User: Here is a nanobody design against the small ribosomal subunit protein bS20 from Chloroflexota.

Target: MPSRKAARQSVKRYRRNQSVRRTTRTAIAGARRAVASGNEEVAEPAIRSAISLLDKAVKKGVLHKNNASRRKARLEARLNQIKN

Starting design: QVQLVESGGGLVQAGGSLRLSCVVSGSSLDDKMLGWYRQAPGKQRELVAAIFPGDTTSYVDSVKGRFTISKDNAKKTVYLQMNSLKPEDTADYFCNLLDFGRGLRGVWGQGTQVTVSS

Structure prediction before any mutation:
């Protein structure tokens, strides 16, 4: 069986990973709501925040890069529409 | 139940500084889009600063370089550092979510008055 140290580290990683996933999902949903509201001043930075969190989640190994790439592409398309 | 309590306002000379605080009870700040709003007499409430997940910030042009929004997740507190204050910054200041009609749904604190004398 794993040591007490290895078990504690595994629980810490699991909880961090769940927090990262939740924060990323919330940022994506918030960015979509900001776009739908028509408030351009906050929509662009909200999208950039969500994209940044997706990239960080991939680097941390918390999110598969294919999932993140799909979500980023959708957000980037919305950002380009706002800028145009 | 979520509550918002703003504090730190007061009377200050032009060019001065104030730090506003907003304590949010009943919710975590970690994954929220949060903002400071202000309302001058006879005007509509306007967003002046926002902070997003991952600590990205946004400001209206009239306060860029003078105001800084920040938060402390452990204290459930949102801050607005206001430097180089001008008489046109005189208003009641409020904090809230940038949830666009979701989340708190029009729940506001009492605000904190900032008066900038020339």
């Amino acid at each position: 069986m794993p040591s007490r140290k290895a078990a504690r580290q595994s629980v810490k990683r699991y909880r961090r990973n769940q927090s990262v996933r939740r924060t990323t999902r919330t940022a994506i949903a918030g960015a979509r709501r900001a776009v739908a509201s028509g408030n351009e001043e906050v929509a662009e930075p909200a999208i950039r925040s969500a994209i940044s969190l997706l990239d960080k989640a991939v680097k941390k190994g918390v999110l598969h890069k294919n999932n993140a790439s799909r979500r980023k592409a959708r957000l980037e398309a919305r950002l380009n529409q706002i800028k145009n | 139940q979520v509550q918002l309590v703003e504090s730190g306002g007061g009377l200050v000379q032009a060019g001065g500084s104030l730090r506003l605080s907003c304590v949010v009870s009943g919710s975590s700040l970690d994954d929220k889009m949060l903002g400071w709003y202000r309302q001058a007499p006879g005007k509509q409430r306007e967003l002046v600063a926002a902070i997003f997940p991952g600590d990205t910030t946004s400001y209206v042009d009239s306060v860029k370089g003078r105001f800084t929004i920040s938060k402390d997740n452990a204290k459930k507190t949102v801050y607005l550092q206001m430097n180089s204050l001008k008489p046109e910054d005189t208003a009641d200041y409020f904090c809230n979510l940038l949830d666009f009609g979701r989340g708190l749904r029009g729940v506001w604190g009492q605000g904190t008055q900032v008066t900038v004398s020339s």

How does it sit?

Advisor: It lies against a helical surface. Numbering each chain sequentially, D31 in the binder's CDR1 forms a salt bridge with target R22. In CDR2, F52 rests on target V42, P45, A46 and S49, while F100 in CDR3 meets target R33, A34, S37 and V42. All structures and binding effects discussed here are computed, not measured.

User: What does G54R do? This CDR2 glycine just grazes target L53.

Advisor: Predicted affinity is much lower, and the design has no reliable pose. A long arginine may not fit where there was no side chain.

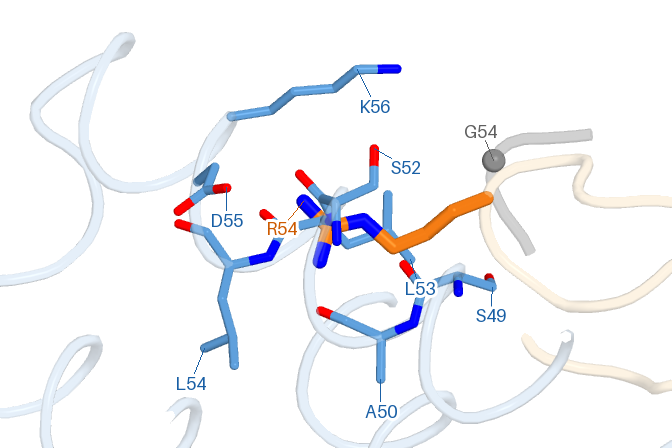
G54R overlaid on the earlier pose near target S49, L53 and K56, with the old residue gray, the new one orange and the target blue. Throughout, dashed lines are the polar contacts of just the one model drawn; the text goes by what most predictions agree on, which may be fewer bonds.

User: What about G103P/R105P? Neither CDR3 residue keeps a steady contact with the target.

Advisor: That gives a predicted loss, with an uncertain pose. Prolines restrict the backbone, so the pair may disfavor the loop shape this template uses, but their effects cannot be separated here.

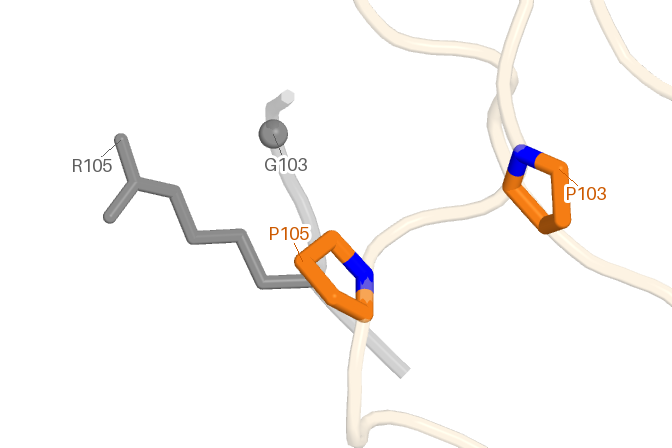
G103P/R105P overlaid on the earlier pose, with no target residue near enough to draw.

User: And T57I, at a CDR2 position with no lasting target contact?

Advisor: Predicted affinity increases greatly, and this design becomes the template. I57 makes no steady contact either, but the pose shifts. Framework L47 now lies against target E41 and forms a backbone hydrogen bond with it. M33 moves from target G30 to V42, while F52 leaves V42 and D31 stops packing on target T26. The effect seems indirect, and the contacts do not reveal its cause.

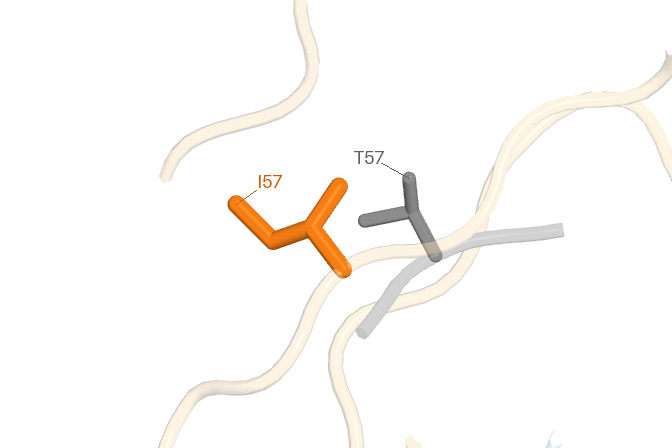
T57I, with no target residue near enough to draw.

User: In this template, G101 makes a backbone hydrogen bond to target R33. What happens with G101D?

Advisor: The predicted effect is strongly negative, leaving no dependable pose. Aspartate could in principle pair with arginine, but the loop may need glycine's flexibility or small size.

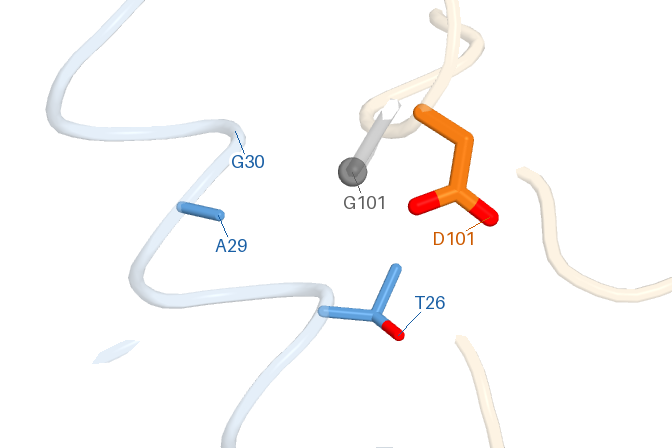
G101D near target T26, A29 and G30.

User: How does P53H/F100N fare? P53 touches target T26, and F100 covers target A27, G30 and A46.

Advisor: Predicted affinity is lower. H53 touches T26 and A27, but N100 has no steady contact. The pose shifts: M33 returns to G30, binder L98 takes over V42, and binder D99 forms a salt bridge with R33 as the G101 bond disappears. Removing the ring from a nonpolar patch is a plausible cost, though neither mutation is isolated.

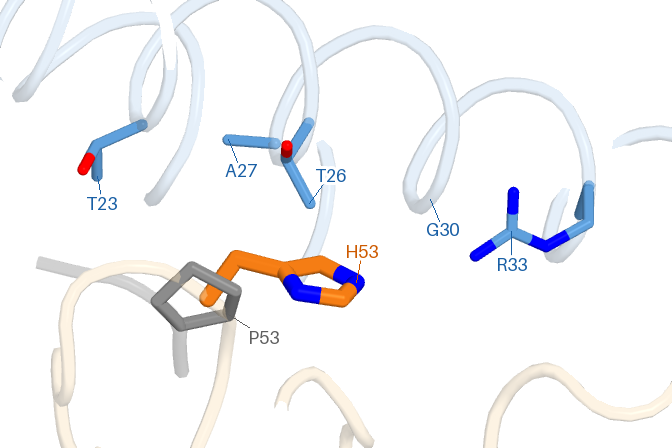
P53H near target T23, T26 and A27.

User: What about F52M/G54L? F52 sits on target P45, A46 and S49, and G54 brushes target T23 and L53.

Advisor: There is a large predicted loss, and the pose is unresolved. Methionine lacks phenylalanine's flat face and leucine adds bulk, so either could contribute.

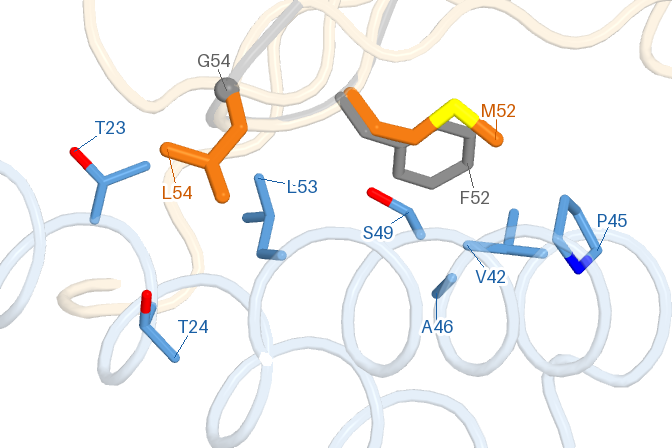
F52M/G54L overlaid on the earlier pose near target T23, P45, A46, S49 and L53.

User: And G54Y, changing only that glycine beside target T23 and L53?

Advisor: Predicted affinity decreases sharply, with no trustworthy pose. Like arginine, tyrosine may crowd the site or disturb the CDR2 turn.

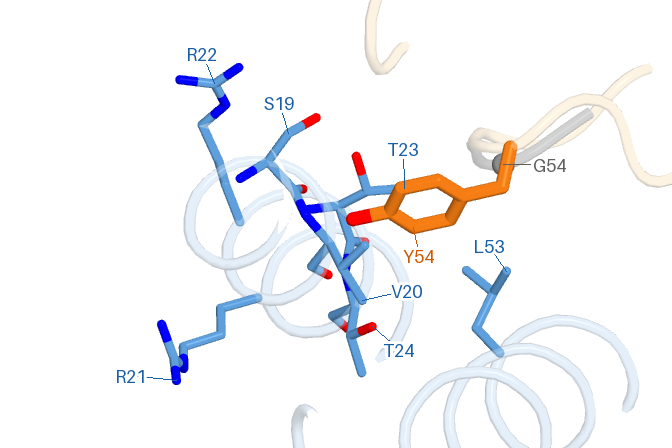
G54Y overlaid on the earlier pose near target R22, T23 and L53.

User: M33 packs against target V42. What does M33L do?

Advisor: Predicted affinity is far lower, and no clear pose emerges. Both residues are hydrophobic, so shape probably matters: unbranched methionine can bend and reach in ways leucine cannot.

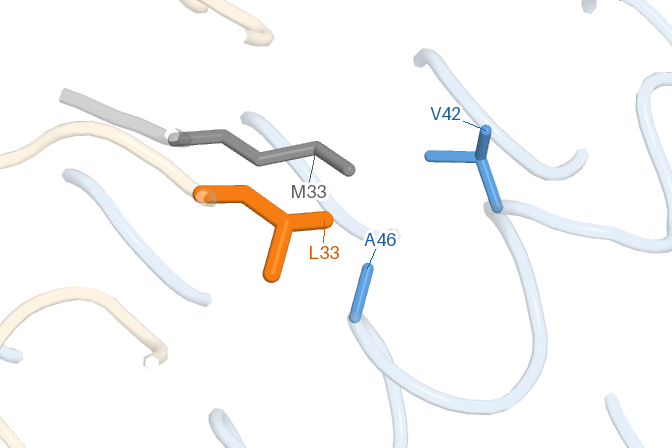
M33L near target V42 and A46.

User: How about F52H/R102G? F52 covers target P45, A46 and S49, while R102 only skims target R33.

Advisor: The result is a large predicted loss. In a shifted pose, H52 hydrogen-bonds to S49 and touches target L53, but leaves P45 and A46. G102 still only skims R33, and the M33 and L47 contacts with target V42 and E41 vanish. The new hydrogen bond may be poor compensation for the lost packing, though R102G could share responsibility.

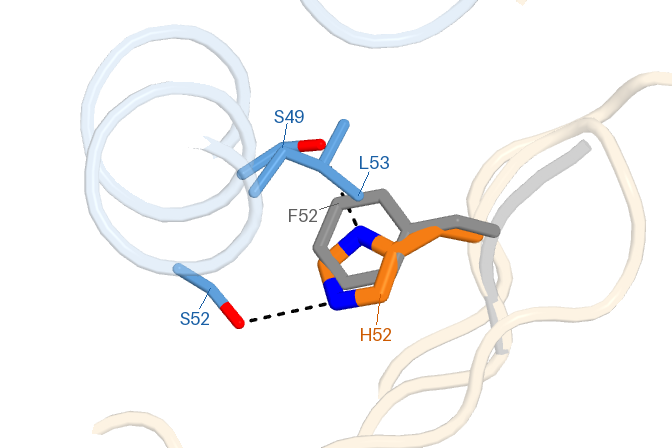
F52H near target S49, S52 and L53, with the old binder overlaid on the new pose.

User: What happens with G54S, at the glycine that grazes target T23 and L53?

Advisor: The predicted effect is very negative, and the pose is uncertain. Since serine is small, bulk alone is an unlikely explanation. The turn may need backbone angles that suit glycine, or have no room for any side chain.

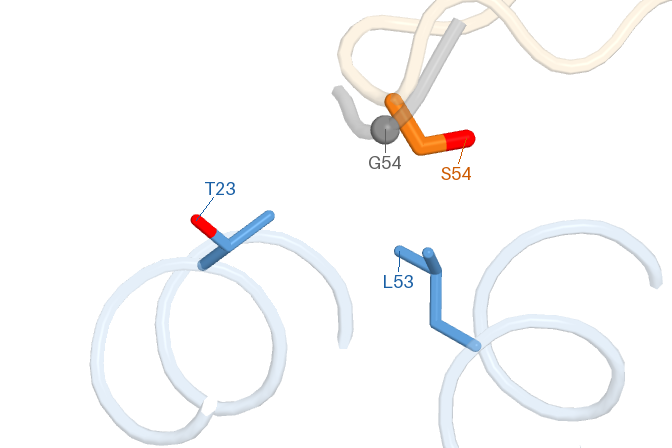
G54S near target T23 and L53.

User: And G54M, in the same spot?

Advisor: Predicted affinity is again much lower, without a reliable pose. A flexible side chain does not help, which fits a need for glycine itself.

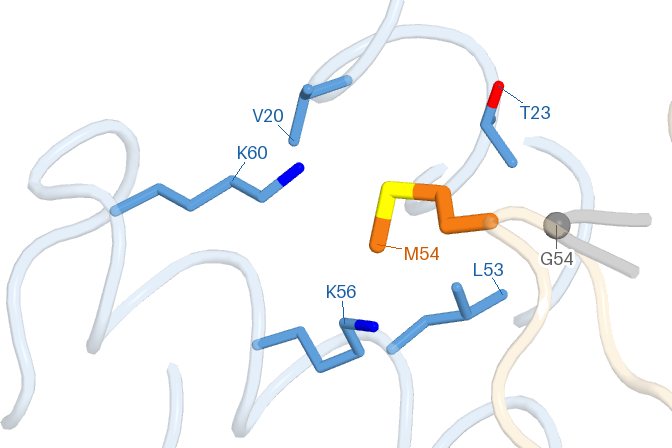
G54M near target T23, L53 and K56.

User: What about D31K/G101R? D31 has its salt bridge with target R22 and a hydrogen bond to target T23, and G101 bonds to target R33.

Advisor: Predicted affinity decreases steeply, and the binder has no well-defined placement. Both mutations put positive charge near target arginines, inviting repulsion, and losing G101 may also distort the loop. Their shares are unknown.

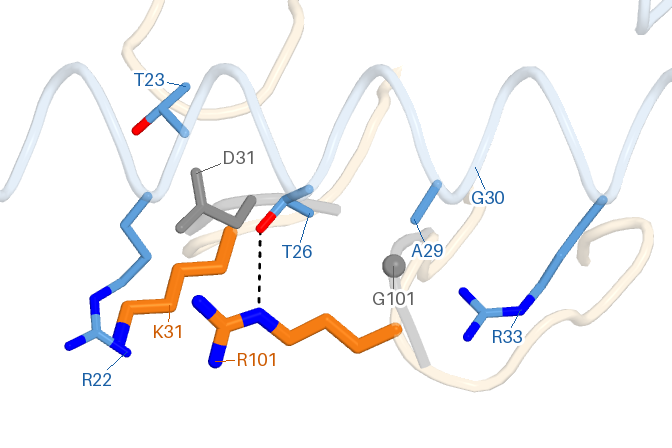
D31K/G101R near target R22, T23, T26 and R33.

User: How does F52T/G101N do? It replaces the ring on target P45, A46 and S49 and the glycine bonded to target R33.

Advisor: It brings a large predicted loss and no convincing pose. Threonine offers much less packing surface, and asparagine may constrain CDR3. Neither is isolated, but acidic, basic and neutral replacements of G101 have now all accompanied predicted losses.

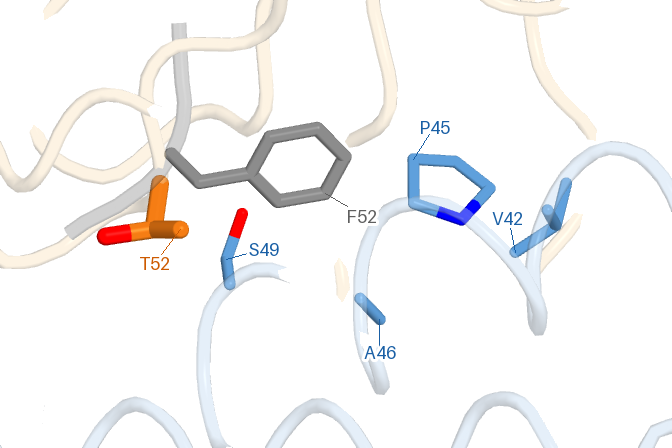
F52T near target V42, P45, A46 and S49.

User: And R102Q, where the arginine hardly touches target R33?

Advisor: Predicted affinity is far lower, with the pose unresolved. Removing a positive charge near R33 might seem helpful, and so faint a contact does not explain this result.

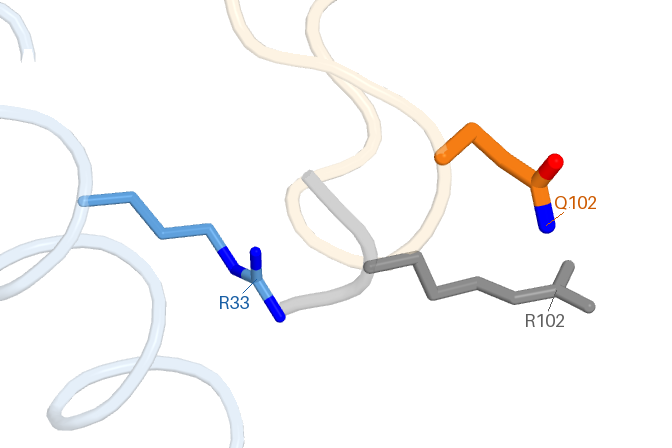
R102Q overlaid on the earlier pose near target R33.

User: What does G103P do alone? In this template, G103 brushes target R33.

Advisor: Predicted affinity increases, making this the new template. P103 still only brushes R33, but the backbone hydrogen bond to R33 passes from G101 to R102. Binder L104 reaches target A34 and D31 regains target T26, while F100 leaves target A27. Proline may steady a useful loop shape in this pose. Its earlier pairing with R105P, a predicted loss, lacked T57I.

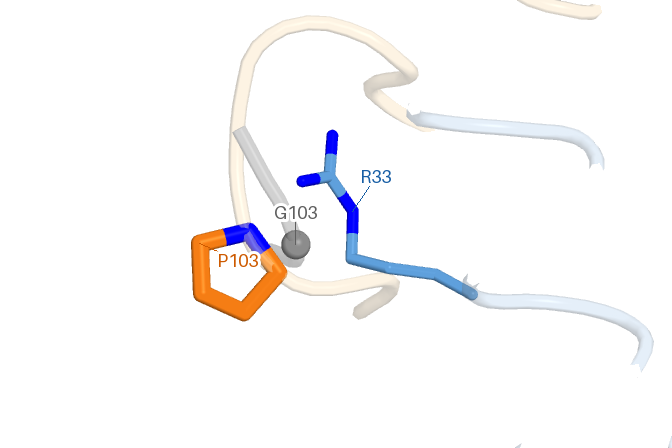
G103P near target R33.

User: What about D31L/R105P? D31 pairs with target R22 and touches target T26, and R105 has no steady contact.

Advisor: There is a predicted gain, and both mutations join the template. L31 packs against target R22, T23 and T26, while P105 stays without a steady contact. R102 loses its bond to R33, and L104 leaves R33 and A34. Leucine may suit the nonpolar parts of its target neighbors, but neither mutation can take sole credit. Both prolines are now accommodated, so their effect appears to depend on the surrounding sequence.

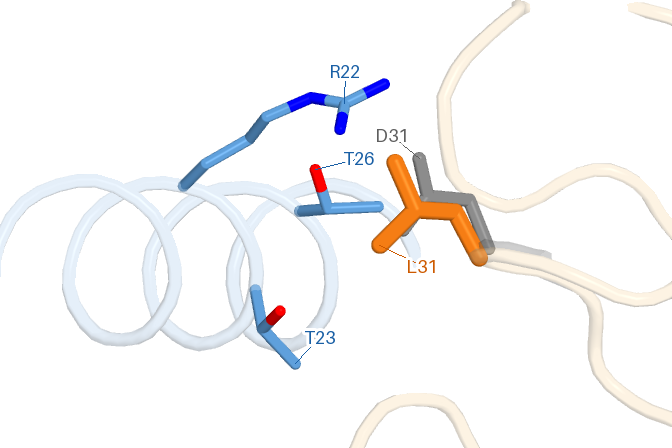
D31L near target R22, T23 and T26.

User: Which design is best overall?

Advisor: The one carrying D31L/T57I/G103P/R105P, with a confidently modelled interface and much higher predicted affinity than the start: QVQLVESGGGLVQAGGSLRLSCVVSGSSLDLKMLGWYRQAPGKQRELVAAIFPGDTISYVDSVKGRFTISKDNAKKTVYLQMNSLKPEDTADYFCNLLDFGRPLPGVWGQGTQVTVSS

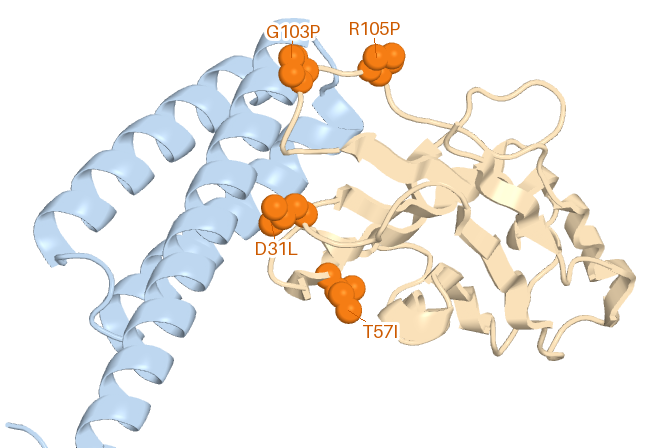
The whole final complex, with the target pale blue, the binder pale orange and the changed side chains as orange spheres.

User: So what does this target want from a binder?

Advisor: The predictions favor nonpolar packing on its helices, supported by a few polar bonds. Aromatic F52 covers target P45, A46 and S49, while F100 covers target A27, G30 and A46 and makes a backbone hydrogen bond to target R33. Flexible M33 meets target V42, and L31 lies on target R22, T23 and T26, with acidic D30 supplying the salt bridge to R22. T56 hydrogen-bonds to target S49, and the backbone of L47 to target E41.

The predictions also favor isoleucine at binder position 57 and, with it present, proline at 103, although neither makes a firm contact. They argue against replacing G54, G101 or R102, and against leucine at 33. Less certainly, since the evidence comes from paired mutations, they disfavor giving up either phenylalanine or putting positive charge at 31.